A binding site made mostly of helix poses a chemical problem: its backbone hydrogen bonds are largely spoken for, so a binder has to work with the side chains. Here these are a mixture of greasy groups, small hydroxyls and long, positively charged chains. The target is an HTH luxR-type domain-containing protein from Ignavibacteriota, possibly just one domain of it, and the binder is an antibody Fv.

Target sequence: MLKRITSLSFSLSKSIIKYFRRKKYGRISPQQELSDLEKKILEEISVGKSYHTIADELSITSDDVQKHIRIIYEKLQKKEK

Starting design: VH: EVKLLESGPGLVQPSQTLSLTCTVSGFSLTDLGVSWVRQPPGKGLEWIAAIYNDGNTDYNSALKSRLSINRDTSKSQVFLKMNSLQTEDTAIYFCTRLLLLGQLDYWGPGTMVTVSS VL: DIQMTQSPPSLSASLGDKVTITCQASQDIDGFLAWYQQKPGKAPRQLIRYSSFSALGTPSRFSGSGSGRDFSFSISNVASEDIASYYCLQVYDGLTFGAGTKLEIK

Predicted starting complex, target first:
């Protein structure tokens, strides 16, 4: 259950930091654009909230949070190809 | 209950290699990482190294050439090695639990390492 | 490499005072900064994460603010249990602690 998300923690941390840098300097491509839900989840994990807390606040399951984090990670990685 | 505990030699000589172990309980090393932070007597905190849940590592650039961090997930242990010790490496060495975005939430009590001839 | 300039290096306060500690980053780190308290002889404890969000169990009299390069940490209504050293930590690129601020009660 948690293994997919925890196995991406190093890369996810780096990708989140890169995303905020690119966003601040207006360098987000259309393919990297996050949905409103994805932006909310990214903001919540950026302030250190647990996935369980995020799930409760958004009225979704912890599995749904994990799926969205995976989608966010994949969108953030597209430019590095 | 989350716990981290450092163990090490206490006293080592200059030019030798330091070997430290962090034993963790209350979480799995496959779920969360561990970081090492040191503090020379009377001085501030200095980040040393991290090993993430996926086995990726990161090091303080000033120390990187002398450092190696490894783990044994089945024993819940993280290992730090530091080569070519000098007297300025004298410090309390802490291990701490590493969360997403570099957060260090639980800390061990630290172990004192003295480098002296 | 990101440098963190923390000031002041030491502070002396009376009980009930409000004190403020600052950290300045050598580059824009957005809000990727945390604050730690270390009481004498103890391991550090995280108080604030992502510049202004309280960690679990942080008393409300501790607060943080700032973004970009300039960050502040405040203790309102200083109490004797607040005798400690305080450190900022940037987590934007690697990890870098500030030099620390030692708080004493006069």
């Amino acid at each position: 259950m948690l293994k997919r998300i925890t196995s991406l923690s190093f890369s996810l941390s780096k990708s989140i930091i890169k995303y905020f840098r690119r966003k601040k300097y207006g360098r987000i491509s259309p393919q990297q654009e996050l949905s409103d839900l994805e932006k909310k989840i990214l903001e919540e994990i950026s302030v250190g909230k647990s996935y369980h807390t995020i799930a409760d606040e958004l009225s979704i399951t912890s599995d749904d949070v994990q799926k969205h984090i995976r989608i966010i990670y994949e969108k953030l990685q597209k430019k590095e190809k | 209950e989350v716990k981290l505990l450092e163990s090490g030699p206490g006293l080592v000589q200059p030019s030798q290699t330091l070997s430290l172990t962090c034993t963790v309980s209350g979480f799995s090393l496959t779920d969360l990482g561990v970081s090492w932070v040191r503090q020379p007597p009377g001085k501030g905190l200095e980040w040393i190294a991290a090993i993430y849940n996926d086995g990726n590592t990161d090091y303080n650039s000033a120390l990187k050439s002398r450092l190696s961090i490894n783990r044994d997930t089945s024993k819940s242990q993280v290992f730090l090695k530091m080569n070519s010790l000098q007297t300025e490496d004298t410090a309390i060495y802490f291990c701490t639990r590493l969360l997403l975005l570099g957060q260090l939430d639980y800390w061990g009590p630290g172990t004192m390492v003295t480098v002296s001839s | 490499d990101i440098q963190m300039t923390q000031s002041p290096p030491s502070l002396s306060a009376s009980l009930g005072d409000k004190v403020t500690i600052t950290c300045q980053a050598s580059q824009d780190i957005d809000g990727f900064l945390a604050w730690y308290q270390q009481k004498p002889g103890k391991a550090p404890r995280q108080l604030i994460r992502y510049s202004s969000f309280s960690a679990l169990g942080t008393p409300s009299r501790f607060s943080g603010s700032g973004s970009g390069r300039d960050f502040s940490f405040s203790i309102s209504n200083v109490a004797s249990e607040d005798i400690a050293s305080y450190y900022c930590l940037q987590v934007y690129d690697g990890l870098t602690f500030g030099a620390g601020t030692k708080l004493e009660i006069k």

All structures and binding effects described here are predicted by a model, and none is an experimental finding. Numbering runs sequentially along each chain, and antibody residues are labelled heavy or light.

At the start, heavy Tyr52 and Asn56 lie against the target's Phe10, while heavy Asn53 hydrogen-bonds to its Ser9 and Thr6 backbone. Heavy Leu100 and Leu101 cover the target helix from Ser9 to Ile17. Farther along, light Phe32 and Tyr92 meet the target's Ile17, and light Asp28 forms a salt bridge with its Lys24.

The first mutant, heavy Tyr52Trp + heavy Asn53Ile + light Asp30Asn, is expected to be a weaker binder than the starting design. It enlarges the CDR-H2 ring beside the target's Phe10, removes the hydrogen-bonding amide next door, and neutralizes a CDR-L1 residue that grazes the target's Phe20. The mutant has no reliable pose, and the three mutations cannot be judged separately.

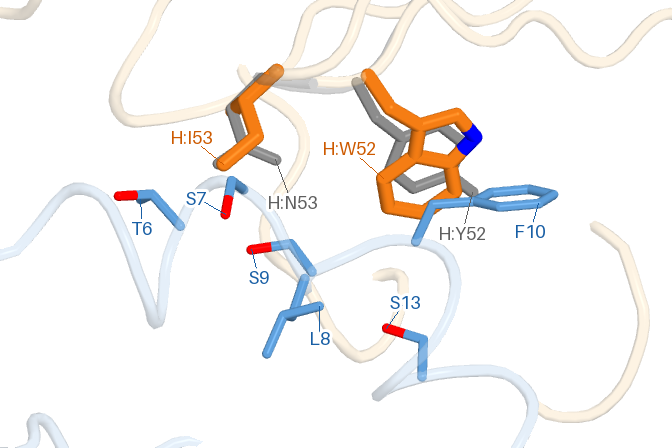
Heavy Tyr52Trp and Asn53Ile are overlaid on the earlier pose near target Thr6, Ser9 and Phe10, with old side chains gray, new ones orange and target residues blue. Each close-up shows one of several predicted models, with close polar atoms joined by dashes; a bond that most other predictions lack is treated as absent in the text.

With heavy Leu101Asn, predicted affinity decreases. This CDR-H3 leucine rests on the target's Ser13, Ile16 and Ile17, and its backbone hydrogen-bonds to Ser13. Asparagine is similar in size but polar, probably a poor partner for two isoleucines, and the model cannot place the mutant with confidence.

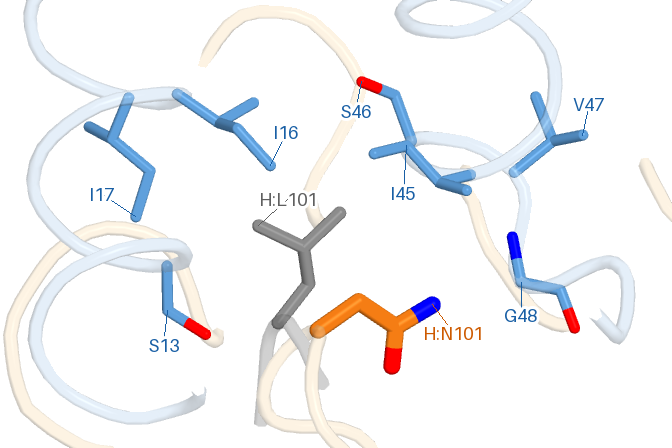
Heavy Leu101Asn is overlaid on the earlier pose beside target Ser13, Ile16 and Ile17.

Light Phe53Ile is expected to make a stronger binder, and it becomes the best design so far. The CDR-L2 phenylalanine has no consistent contact with the target, and isoleucine only brushes the target's Glu43. So faint a contact does not explain the gain.

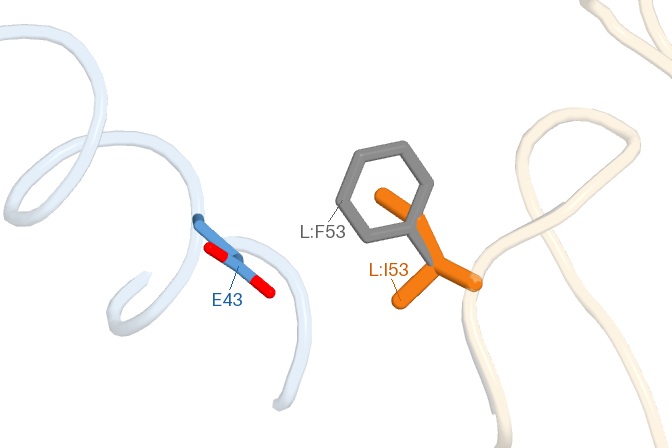
Light Phe53Ile is shown near target Glu43, with the old binder overlaid on the new pose.

Predicted affinity decreases sharply with heavy Asn53Pro. In the best design so far, this asparagine lies against the target's Ser7 and Leu8 and hydrogen-bonds to the backbone of Leu8 and Ser9. Proline cannot donate hydrogen bonds, and it constrains the loop. Either may matter in this setting, where no dependable pose remains.

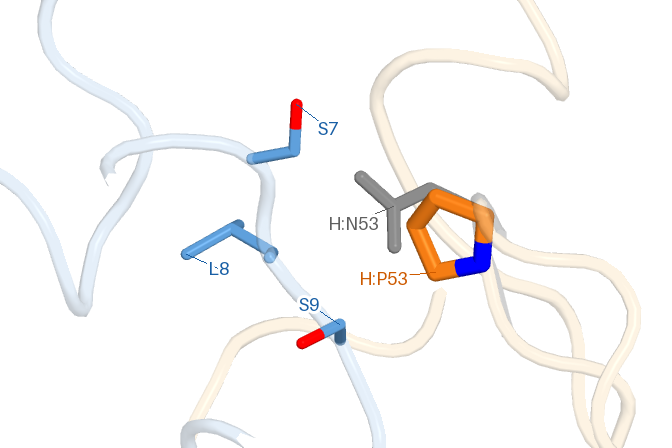
Heavy Asn53Pro is overlaid on the earlier pose by target Ser7, Leu8 and Ser9.

Heavy Leu100Phe is expected to be a much weaker binder. The leucine nestles among the target's Leu8, Leu12, Ser13, Ile16 and Ser46, while the mutant cannot be placed reliably. Both side chains are hydrophobic, so the likely trouble is shape: a broad, flat ring may not fit where a branched chain does.

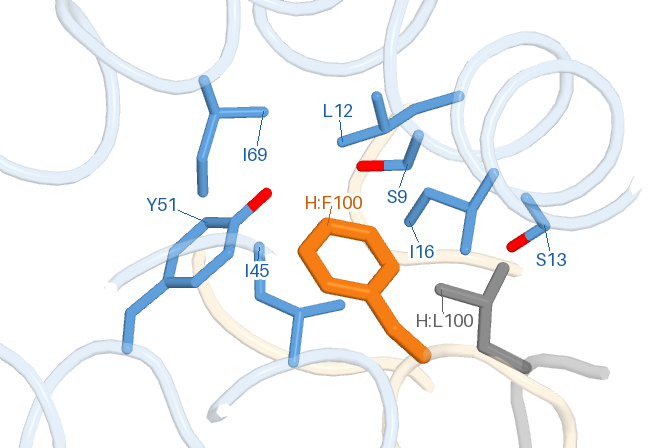
Heavy Leu100Phe appears among target residues including Leu12, Ser13 and Ile16.

Light Asp30Asn, now on its own, brings a large decrease in predicted affinity and leaves the pose uncertain. The aspartate only skims the target's Phe20, Arg21 and Lys24, so direct contacts explain little. Since the mutation keeps the shape and removes the charge, a longer-range attraction to those two basic residues is a plausible contribution.

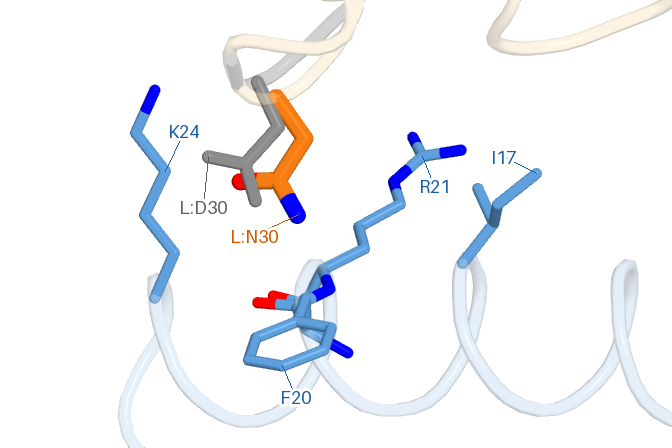
Light Asp30Asn is shown with target Phe20, Arg21 and Lys24.

For heavy Leu99Tyr, the expectation is a far weaker binder. This CDR-H3 leucine touches the target's Leu8 and Val47, both aliphatic. Tyrosine adds bulk and a hydroxyl that may be hard to accommodate there, though the mutant offers no trustworthy pose in which to check.

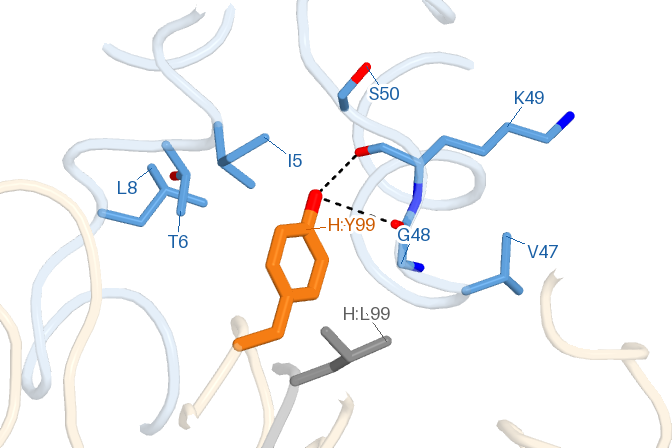
Heavy Leu99Tyr is drawn near target Leu8 and Val47.

With heavy Asn53Pro + heavy Gly102Phe + light Asp28Trp, predicted affinity increases, making this the best design so far. Heavy Gly102 has no steady contact, whereas phenylalanine there spreads across the target's Phe10, Ser13, Lys14 and Ile17. Light Trp28 gives up a salt bridge to the target's Lys24 and a hydrogen bond to its Tyr25, and instead lies against Phe20 and Lys24. Heavy Pro53 loses the asparagine's hydrogen bonds and keeps only the contact with the target's Ser7.

The pose also shifts. Heavy Leu101 reaches the target's Ser46 and light Ile53 its Val47, while heavy Leu100 leaves Ile16 and Ser46. The same proline fares badly alone, so the new aromatic contacts may compensate for it, or the shifted pose may suit it. This mutant cannot apportion the credit.

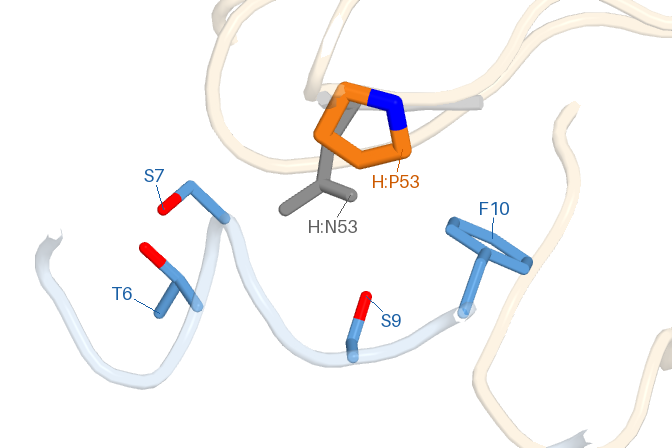
Heavy Asn53Pro is shown beside target Thr6, Ser7, Ser9 and Phe10, with the old binder overlaid on the new pose.

Heavy Asp54Ser + heavy Leu101Phe + light Trp28Arg is expected to be a much weaker binder, and its pose is unresolved. Heavy Asp54 hardly reaches the target's Ser7, but the other two positions are well engaged. Phenylalanine may crowd the leucine's place by the target's Ile16 and Ile17, and arginine would bring a positive charge near its Lys24. Any of the three could contribute.

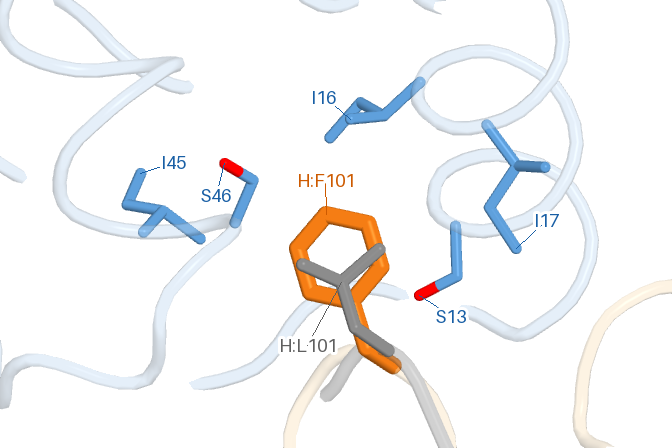
Heavy Leu101Phe is shown with target Ser13, Ile16, Ile17 and Ser46.

Heavy Leu101Arg causes a steep decrease in predicted affinity. A long, charged side chain replaces the leucine lying on the target's Ser13, Ile16, Ile17 and Ser46, and no convincing pose emerges. Together with the asparagine and phenylalanine mutants, this suggests a position suited to a compact, nonpolar side chain.

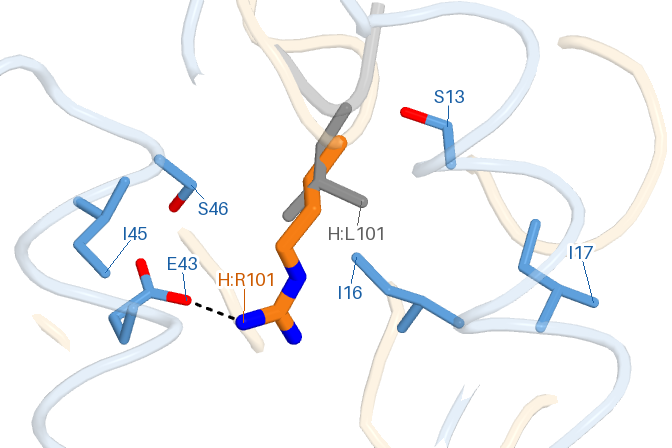
Heavy Leu101Arg appears near target Ser13, Ile16, Ile17, Glu43 and Ser46.

A weaker binder is expected from light Ile53Trp. Tryptophan leans on the target's Glu43, where isoleucine meets Val47. CDR-H3 contacts change too: heavy Leu100 trades the target's Ile45 for Ile16 and Ser46, and heavy Leu101 loses Ile17 and Ser46. Isoleucine has now outperformed two aromatic residues here, perhaps because a ring disturbs how the neighbouring loops sit.

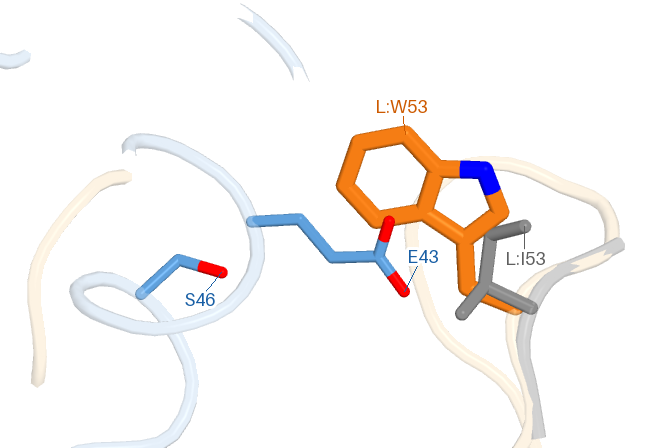
Light Ile53Trp is shown by target Glu43 and Ser46, with the old binder overlaid on the new pose.

Predicted affinity decreases greatly with light Phe32Glu. The CDR-L1 ring covers the target's Ile17 and Phe20, and without it the model finds no secure placement. Although basic target residues lie nearby, a carboxylate on this greasy patch would probably shed water without gaining a partner.

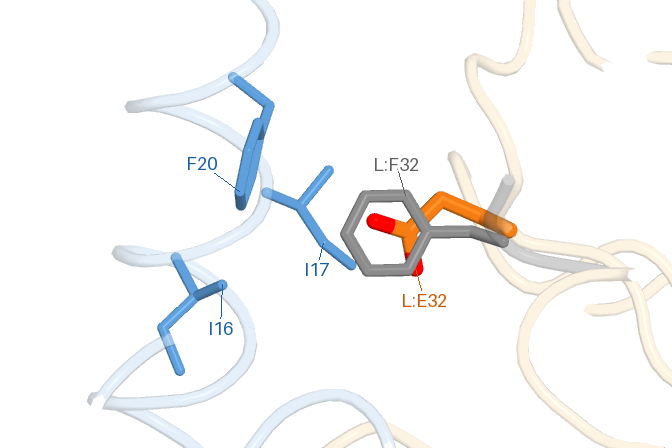
Light Phe32Glu is overlaid on the earlier pose beside target Ile16, Ile17 and Phe20.

The mutant heavy Phe102Pro + light Ile53Trp + light Val91Gly is expected to be a far weaker binder. It removes the ring spanning the target's Phe10 to Ile17, repeats the unfavorable tryptophan, and strips a CDR-L3 side chain that just reaches the target's Ile17. Its pose is unreliable. Losing the ring is a reasonable suspect, but that mutation is not isolated.

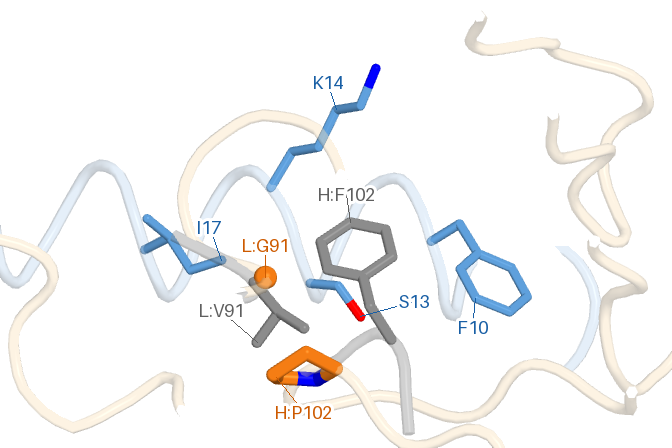
Heavy Phe102Pro and light Val91Gly are overlaid on the earlier pose near target Phe10, Ser13, Lys14 and Ile17.

Light Trp28Asp gives a large decrease in predicted affinity. The salt bridge to the target's Lys24 returns, but the packing against Phe20 and Lys24 goes. Heavy Leu101 loses the target's Ser46 and light Ile53 its Val47, while heavy Leu100 regains Ile16 and Ser46. This reversion isolates the tryptophan as an important contributor in this design, probably because covering nonpolar surface is worth more here than an ion pair competing with water.

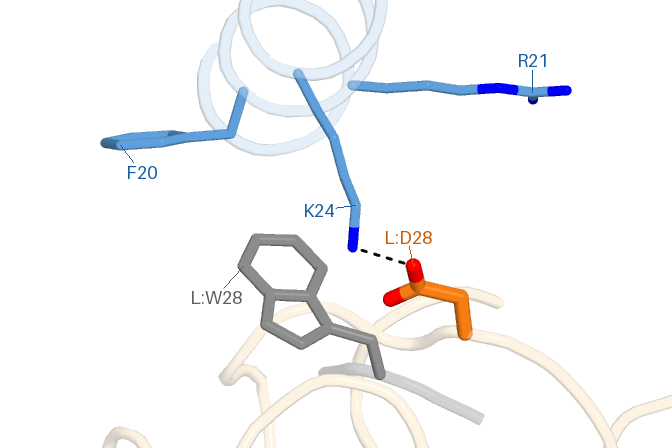
Light Trp28Asp is shown with target Phe20, Arg21 and Lys24.

With light Tyr50His, predicted affinity increases, and this mutant becomes the best design so far. The CDR-L2 tyrosine makes only glancing contact with the target's Ser46 and Val47, whereas histidine settles against both, although heavy Leu100 loses the target's Ile45. The smaller ring may simply allow a closer approach.

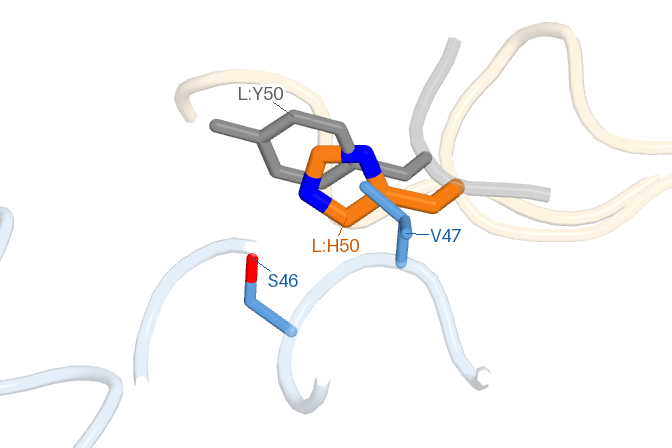
Light Tyr50His is shown beside target Ser46 and Val47.

The best design overall therefore carries heavy Asn53Pro + heavy Gly102Phe + light Asp28Trp + light Tyr50His + light Phe53Ile. It is expected to be a much stronger binder than the starting design, with moderate confidence in its modelled interface.

Final design: VH: EVKLLESGPGLVQPSQTLSLTCTVSGFSLTDLGVSWVRQPPGKGLEWIAAIYPDGNTDYNSALKSRLSINRDTSKSQVFLKMNSLQTEDTAIYFCTRLLLLFQLDYWGPGTMVTVSS VL: DIQMTQSPPSLSASLGDKVTITCQASQWIDGFLAWYQQKPGKAPRQLIRHSSISALGTPSRFSGSGSGRDFSFSISNVASEDIASYYCLQVYDGLTFGAGTKLEIK

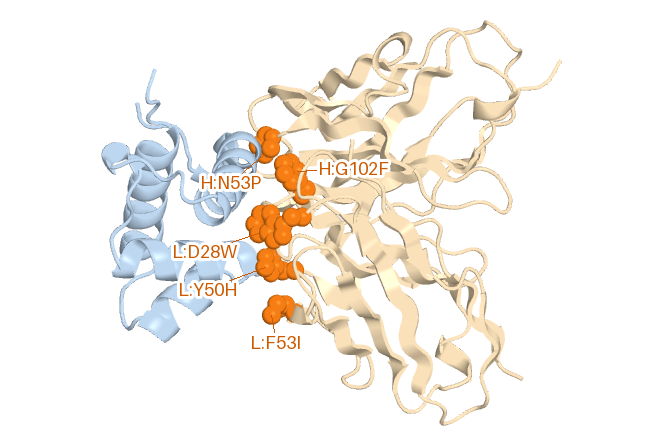
The whole final complex is shown with the target pale blue, the binder pale orange and the side chains that differ from the start as orange spheres.

For this target, the predictions favor nonpolar coverage of the helix from Ser9 to Lys24. Leucines at heavy 100 and 101 form the centre, with another beside them at heavy 99. Aromatic rings flank them: heavy Phe102 over the target's Phe10 and Ile17, light Phe32 over Ile17 and Phe20, and light Trp28 over Phe20 and Lys24. Beside the target's Ser46 and Val47, more modest side chains are favored, histidine at light 50 and isoleucine at light 53.

Polar contacts complete the modelled interface: heavy Asp31 pairs with the target's Arg4, light Tyr92 hydrogen-bonds to its Arg21, and the heavy Leu101 backbone to its Ser13. The predictions also favor keeping the charge on light Asp30, and support proline at heavy 53 only alongside the two added rings. They argue against aromatic replacements for the CDR-H3 leucines or light Ile53, polar side chains at heavy 101 or light 32, and giving up light Trp28 for a salt bridge.